# Fitting a nanobody to a greasy helical face on an EthD family reductase

The difficulty with this site is that it is mostly apolar but not uniformly so. The target is an EthD family reductase from Sphingomonas, and the binder is a nanobody. On the target, leucines, alanines, a tryptophan and a phenylalanine form a surface that rewards buried hydrophobic side chains, yet an aspartate, a threonine, a serine and a glutamine sit among them. A binder has to fill the greasy parts without stranding polar groups there, and still satisfy the polar ones. Nothing here was measured: the structures are computed models, and every effect on binding is a call derived from how a structure prediction model rated the interface.

Target sequence: MAILSLHYRMPEDGTFDFDYYTSEHLRLVQRIWGPLLTQVQVLKGVAAPGSQANPDFALITLLHFASDADLTSALAHPEAGSLQQDIANFSPVLPAMQFNSELAG

Starting nanobody sequence: QVKLEESGGGLVQAGRSLRLSCAASEHTDSYLLVGWFRQAPGKERESVAVILRELDVISYADSVKGRFTISRDNAKKTLYLQMNSLKPEDTAVYYCAALNLFGKIPPSWGQGTQVTVSS

Here is the predicted structure of the unmutated complex.
Amino acid sequence: MAILSLHYRMPEDGTFDFDYYTSEHLRLVQRIWGPLLTQVQVLKGVAAPGSQANPDFALITLLHFASDADLTSALAHPEAGSLQQDIANFSPVLPAMQFNSELAG
Amino acid sequence: QVKLEESGGGLVQAGRSLRLSCAASEHTDSYLLVGWFRQAPGKERESVAVILRELDVISYADSVKGRFTISRDNAKKTLYLQMNSLKPEDTAVYYCAALNLFGKIPPSWGQGTQVTVSS
């Protein structure tokens, strides 16, 4: 099992477009990577209890693959570049990408 | 940004083998992926064999598994594709690429080398 995580920092001006992400970007993710994905989790950042500060991350997306080979195929997909190009429609910055394995369920 | 140059393409009879080479102008250690892609006439480009460097994992297209082998020689800054048991459907322009998804370094593609497999 392989998990790719994408961490989008909250922009200083708060301009992350959550509606575009959930309606348009996820549709694109599912079209391009859907055959390889086993699960997608999208986590919206919220302020800590009692805080007025924005969270450190606007959004964290966890993308699950059956194997490291499937994850590799997704990253090498000929249309994967359009996923990166689409980011400008909802985030002023590129996400940090991390490879993960599940430690506990 | 690395410069990539493919060689080794040509016309070959079905059932035979070819070995493609990709010479890089510098080490590709800063790129997420290195690998081979191909585009047949009228078709979209597809991945053939790629290495995910961070995990040292190789992924092959289903259509080439067991027949094609990707390898690299880091001292020579060269990526290889050994293509055995070639079929007419393997006819395509083959590209070497170094890619960074979600990174700031732009992708680098070679000029392509034609492989034509006759029956």
């Amino acid at each position: 099992m392989a998990i790719l995580s994408l961490h989008y920092r909250m922009p200083e001006d708060g301009t992350f477009d959550f509606d575009y992400y959930t309606s348009e970007h996820l549709r694109l993710v599912q079209r391009i990577w859907g055959p390889l994905l086993t699960q997608v989790q999208v986590l919206k950042g919220v302020a800590a209890p009692g805080s007025q500060a924005n969270p450190d991350f606007a959004l964290i997306t966890l993308l699950h693959f059956a194997s490291d080979a499937d994850l590799t195929s997704a990253l090498a997909h000929p249309e994967a570049g359009s996923l990166q190009q689409d980011i400008a429609n909802f985030s002023p910055v590129l996400p940090a990408m991390q490879f993960n394995s599940e430690l506990a369920g | 940004q690395v410069k990539l140059e493919e060689s080794g393409g040509g016309l070959v009879q079905a059932g035979r083998s070819l070995r493609l080479s990709c010479a890089a102008s510098e080490h590709t250690d800063s790129y997420l992926l290195v690998g081979w892609f191909r585009q047949a006439p009228g078709k979209e480009r597809e991945s053939v064999a790629v290495i995910l460097r961070e995990l040292d994992v190789i992924s092959y297209a289903d259509s080439v598994k067991g027949r094609f082998t990707i390898s690299r020689d880091n001292a020579k800054k060269t990526l290889y594709l050994q293509m055995n048991s070639l079929k007419p459907e393997d006819t395509a322009v083959y590209y070497c690429a170094a890619l960074n998804l979600f990174g700031k370094i732009p992708p680098s593609w070679g000029q392509g080398t034609q492989v034509t497999v006759s029956s």

Residues are numbered sequentially along each chain. In the starting model, the binder's CDR1 placed L32 and L33 near target residues L75 and A76. CDR2 ran across the same helix, with V50, L52, L55, V57 and S59 all in contact. CDR3 contributed L101 and F102, the latter reaching a pocket lined by L6, W33, Q84, I87, P95 and M97. Each candidate below was compared with the running best at that point.

## 1. V57H in CDR2

With V57H, the predicted association of this binder with the target seems to deteriorate sharply. V57 had packed against the target's D68. With histidine there, the model gave no pose it could stand behind. A likely reason is that the larger, more polar ring suits this spot poorly, even beside an acid. The starting design remained the running best.

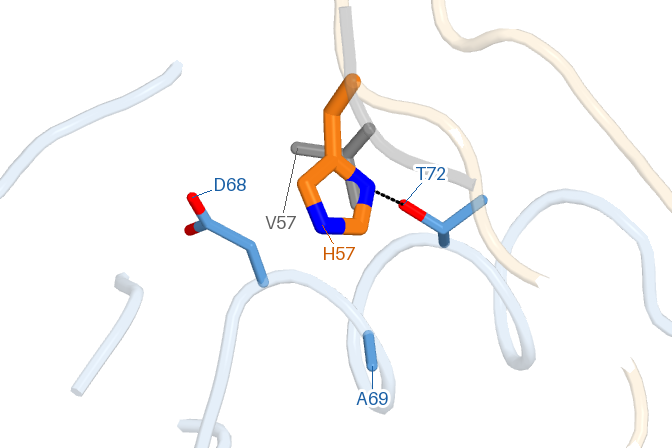
Close-up of V57H, with the old side chain in gray, the new one in orange and target residues D68, A69 and T72 in blue. Dashes in these pictures mark polar contacts in a single prediction; the text goes by what most predictions agree on, which may be fewer bonds.

## 2. L52Y in CDR2

With L52Y, predicted binding comes out far weaker than for the running best. L52 had been buried against T72, L75 and F99 of the target. The tyrosine version lost any reliable placement, perhaps because a bulkier side chain carrying a hydroxyl is hard to fit where a compact leucine sat. The mutation was dropped.

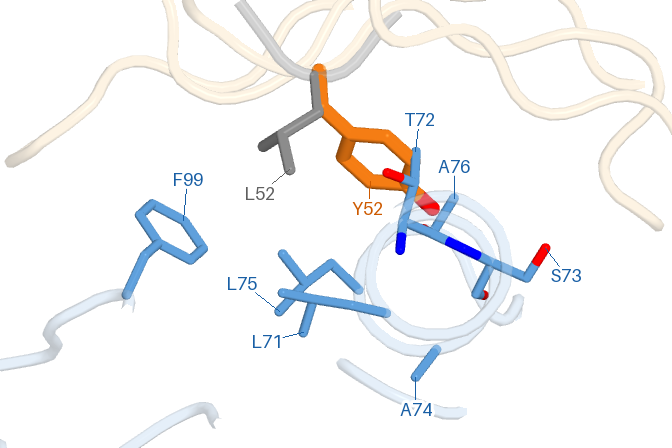
Close-up of L52Y, laid onto the earlier design's pose, with target residues L71, T72, S73, A74, L75, A76 and F99.

## 3. V57R in CDR2

Summary for V57R: a large predicted setback. On paper, a positive charge facing the target's D68 looks attractive. The model nevertheless failed to dock this candidate with any certainty, and V57's contact with D68 had no dependable replacement. The size of arginine may have outweighed the benefit of opposite charges. V57 stayed in place.

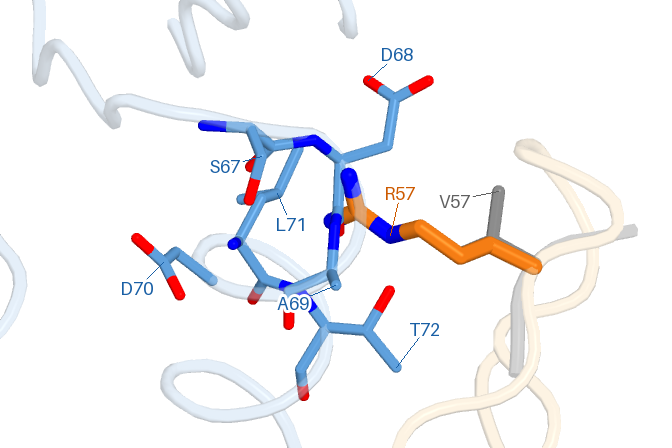
Close-up of V57R, laid onto the earlier design's pose, with target residues S67, D68, A69, D70, L71 and T72.

## 4. V57A in CDR2

For the V57A variant, the predicted binding affinity improves. The smaller A57 still touched D68 on the target. Nearby, the binder's S59 gained a contact with S73, while L101 in CDR3 lost its contact with L75. Less bulk at position 57 may let CDR2 settle more comfortably, though the contacts alone don't prove that. V57A was carried forward into every later candidate.

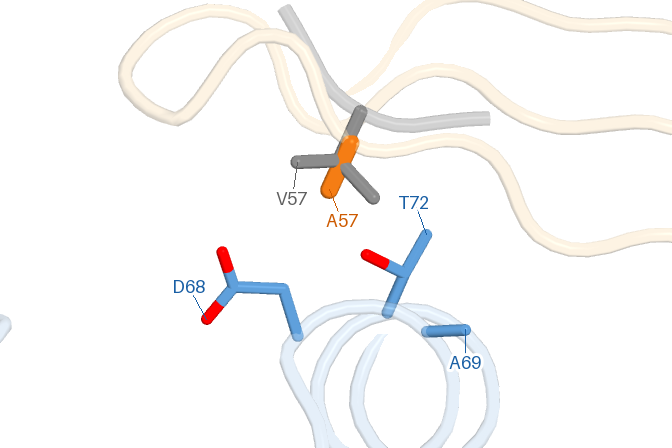
Close-up of V57A with target residues D68, A69 and T72.

## 5. S59H in CDR2

With S59H, the predicted association of this binder with the target seems to worsen greatly. In the running best, S59 touched T72 and S73 and hydrogen-bonded to S73. H59 still lay against both residues but lost the hydrogen bond, which plausibly accounts for some of the drop. A new contact between the binder's L32 and the target's L75 did not make up for it. S59 was kept.

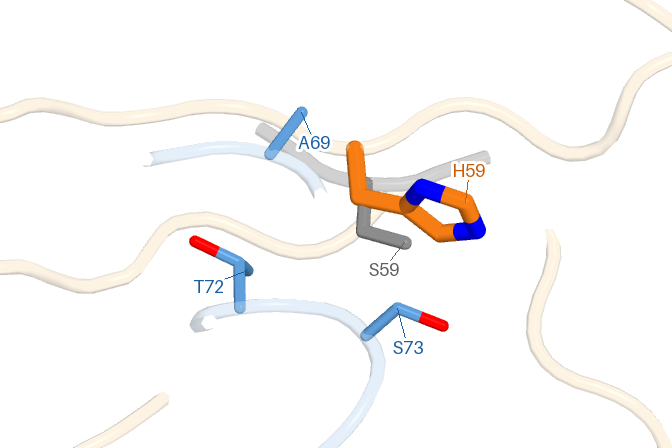
Close-up of S59H with target residues A69, T72 and S73.

## 6. F102G in CDR3

With F102G, predicted binding comes out much weaker than for the running best. F102 had filled the pocket formed by L6, Q84, I87, P95 and M97, and its backbone had hydrogen-bonded to Q84. Glycine has no side chain to offer that pocket, and the model no longer arrived at a credible pose. Losing so much buried hydrophobic surface is the probable cause. F102 stayed.

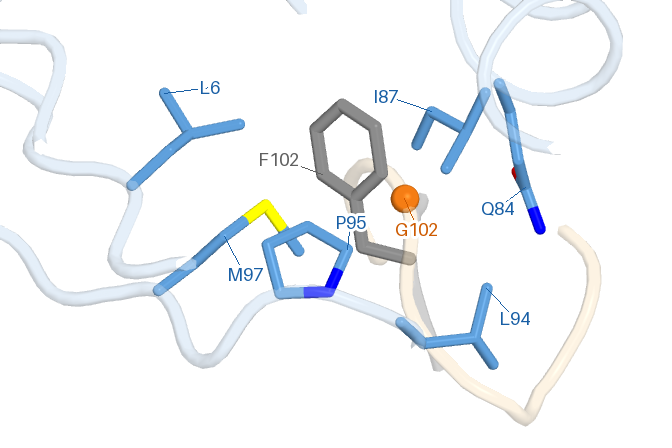
Close-up of F102G with target residues L6, Q84, I87, L94, P95 and M97.

## 7. L52F in CDR2

Summary for L52F: a severe predicted setback. By now L52 touched L71 as well as T72, L75 and F99 on the target. Phenylalanine is just as greasy, yet the model could not position it convincingly. Since this mutation kept the hydrophobic character, the larger aromatic ring is the natural suspect. Leucine was retained.

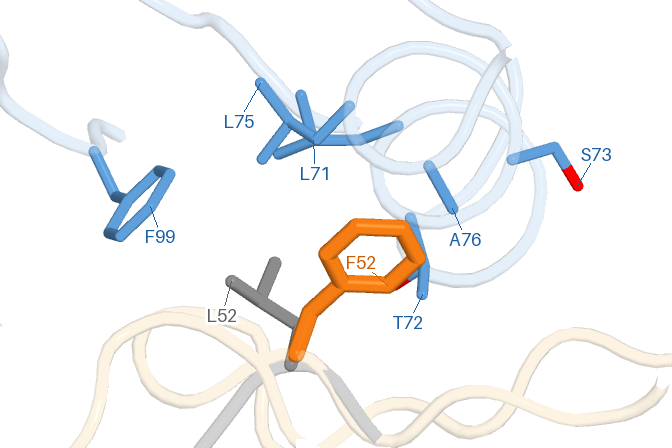
Close-up of L52F, laid onto the earlier design's pose, with target residues L71, T72, S73, L75, A76 and F99.

## 8. V50I in CDR2

For the V50I variant, the predicted binding affinity declines steeply. Here the contacts don't explain the result: I50 touched the target's T72 and A76, exactly as V50 had. Isoleucine is slightly larger than valine, so crowding is possible, but that remains a guess. V50 was kept.

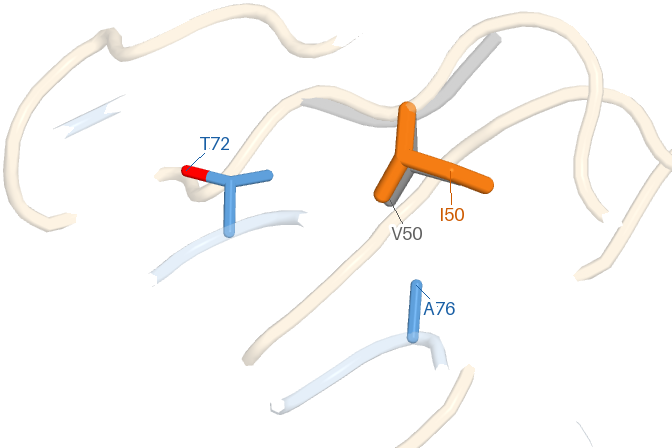
Close-up of V50I with target residues T72 and A76.

## 9. L33P in CDR1

With L33P, the predicted association of this binder with the target seems to deteriorate badly. L33 had rested against L75 and A76 on the target helix. With proline, the model found no arrangement it trusted. Proline restricts the backbone and has a smaller side chain than leucine, so either the loop's shape or its packing could have suffered. The running best did not change.

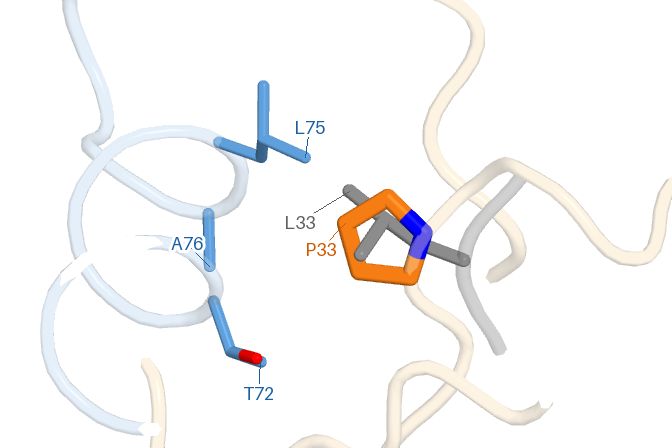
Close-up of L33P with target residues T72, L75 and A76.

## 10. L55I in CDR2

With L55I, predicted binding comes out about equal to the running best. L55 had touched the target's F99. I55 kept that contact and added one with D68, without any visible gain in the prediction. The two side chains are isomers, equally hydrophobic, which fits such a small effect. With nothing to choose between them, L55 was left as it was.

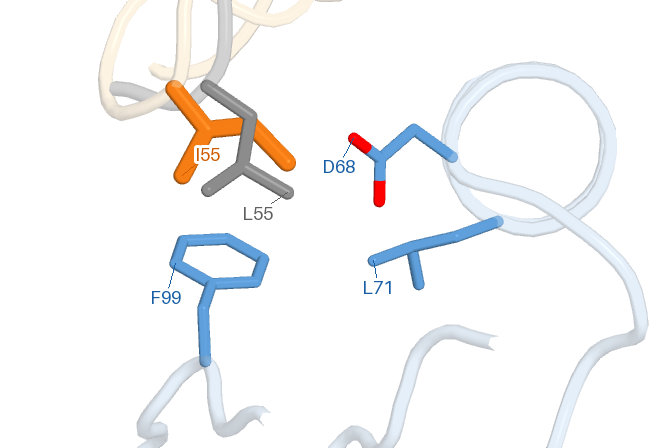
Close-up of L55I with target residues D68, L71 and F99.

## 11. L52N in CDR2

Summary for L52N: a major predicted setback. Asparagine is close to leucine in size but polar. In place of L52's contacts with L71, T72, L75 and F99, there was no pose worth relying on. Putting an amide into a largely apolar setting probably carries a cost that similar size cannot offset. The mutation was not kept.

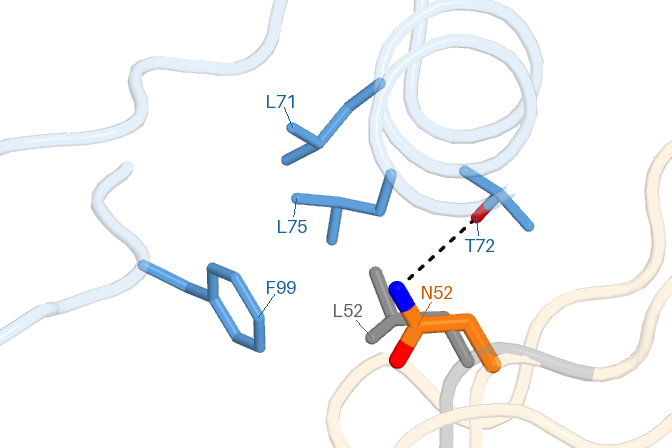
Close-up of L52N with target residues L71, T72, L75 and F99.

## 12. L55Y in CDR2

For the L55Y variant, the predicted binding affinity declines heavily. An aromatic partner for the target's F99 sounds reasonable, but the model could not commit to a binding mode, and L55's contact with F99 had no trustworthy successor. Tyrosine's extra bulk may be more than this spot tolerates. L55 remained in the running best.

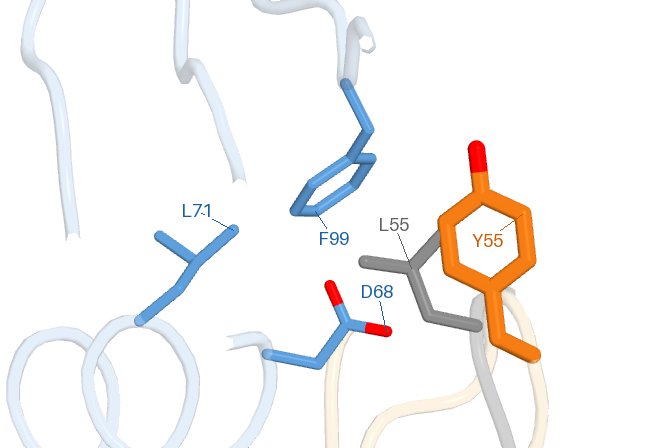
Close-up of L55Y with target residues D68, L71 and F99.

## 13. F102M in CDR3

With F102M, the predicted association of this binder with the target seems to fall off dramatically. Methionine is hydrophobic and fairly large, yet the model offered no pose to believe in once F102 was gone from the pocket of L6, Q84, I87, P95 and M97. A flexible chain may be a poor stand-in for a flat aromatic ring here. F102 was retained.

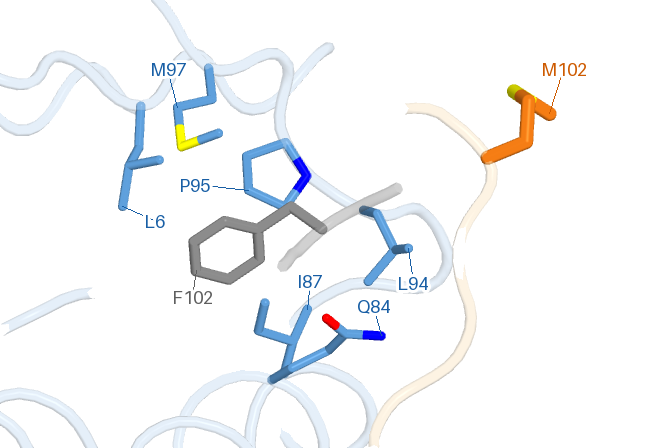
Close-up of F102M, laid onto the earlier design's pose, with target residues L6, Q84, I87, L94, P95 and M97.

## 14. S59D in CDR2

With S59D, predicted binding comes out far weaker than for the running best. D59 touched A69, T72 and S73, one residue more than S59 had, but the hydrogen bond to S73 disappeared. The binder's L32 also picked up L75. More contacts did not mean a better prediction; the lost hydrogen bond and the added negative charge are both plausible reasons. Serine stayed.

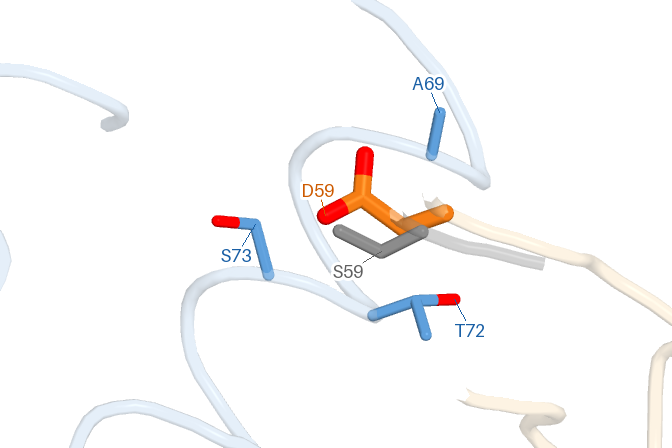
Close-up of S59D with target residues A69, T72 and S73.

## 15. A57S in CDR2

Summary for A57S: a substantial predicted setback. This candidate tested the alanine already carried forward. Serine is barely larger, but the model lost confidence in the whole arrangement, including the contact A57 had made with D68. The added hydroxyl is the main chemical difference, so polarity may be unwelcome here. A57 stayed.

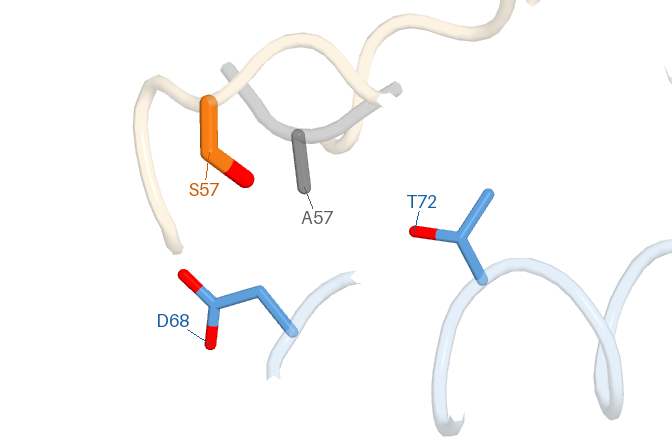
Close-up of A57S with target residues D68 and T72.

## 16. L33D in CDR1

For the L33D variant, the predicted binding affinity declines drastically. L33 had packed on the target's L75 and A76, both apolar. Aspartate would bring a negative charge to that surface, and no believable pose came out. Burying a charge against greasy neighbors is usually costly, which fits the outcome. Leucine was kept.

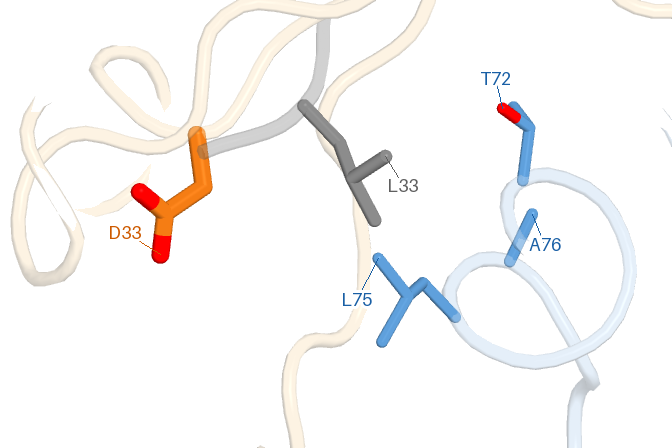
Close-up of L33D with target residues T72, L75 and A76.

## 17. I51M in CDR2

With I51M, the predicted association of this binder with the target seems to deteriorate, though less drastically than in most of the failures above. Both I51 and M51 made only marginal contact with T72, while the binder's L55 gained a contact with D68. None of this explains the decline. I51 was left in place.

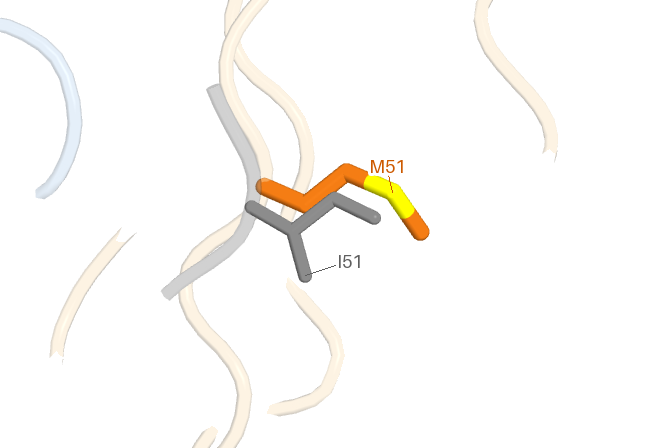
Close-up of I51M, where no target residue is close enough to be drawn.

## 18. G103S in CDR3

With G103S, predicted binding comes out stronger than for the running best. G103 had made only slight contact with the target's Q84, whereas the backbone of S103 hydrogen-bonded to it. The binder's L32 also reached L75, and F102 regained W33. The extra hydrogen bond and fuller packing plausibly account for the gain. G103S joined V57A in the running best.

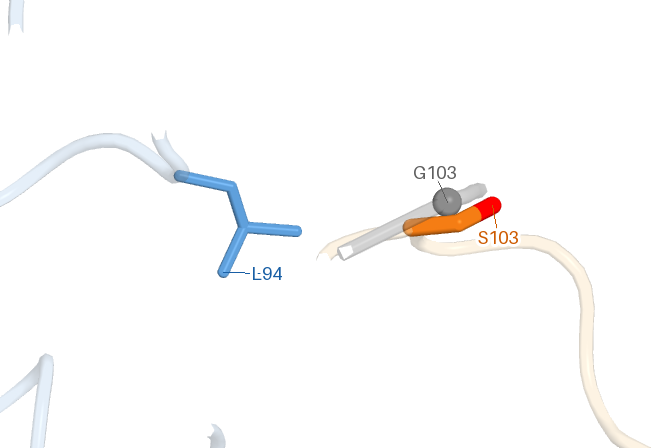
Close-up of G103S with target residue L94.

## The resulting design and what this target wants

The overall best was the starting nanobody with V57A and G103S, predicted to bind far better than the start, with a confidently modelled interface. Whether it binds in reality is unknown.

Final sequence: QVKLEESGGGLVQAGRSLRLSCAASEHTDSYLLVGWFRQAPGKERESVAVILRELDAISYADSVKGRFTISRDNAKKTLYLQMNSLKPEDTAVYYCAALNLFSKIPPSWGQGTQVTVSS

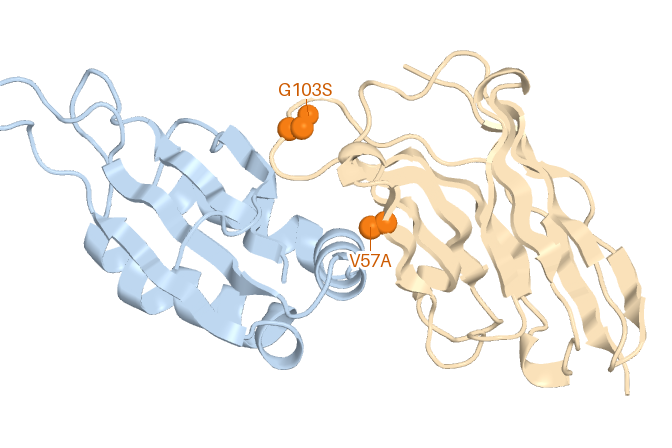
The whole final complex, with the target in pale blue, the binder in pale orange and the side chains that differ from the start as orange spheres.

The predictions favor a compact, hydrophobic CDR2 against the target's helix. Position 52 wants leucine: larger aromatics and a similar-sized amide both fared far worse. Position 55 accepted leucine or isoleucine about equally, but not tyrosine. Position 50 favored valine over isoleucine, for reasons the contacts leave open. Position 57, beside D68, did best with alanine; histidine, arginine and even serine were heavily disfavored, so an acid nearby is not by itself an invitation to add a polar or basic group.

Position 59 is where polarity pays. Serine hydrogen-bonds to S73, and both replacements that lost this bond scored much worse despite keeping their packing. In CDR1, position 33 favored leucine over proline or aspartate against L75 and A76.

In CDR3, F102 looks like the anchor: neither glycine nor methionine could replace it in the pocket around L6, I87, P95 and M97. Next to it, serine at 103 was preferred over glycine, alongside a backbone hydrogen bond to Q84. L101 and E54 also touch the target but were never varied, so their importance remains open.

For a new binder to this site, the predictions favor small or medium aliphatic side chains along the helix, one aromatic ring in the pocket, and a small hydrogen-bonding residue near S73. They advise against extra bulk in CDR2 and against charges placed on the apolar surface. Counting contacts is not enough, since several candidates kept or gained them and still fared worse.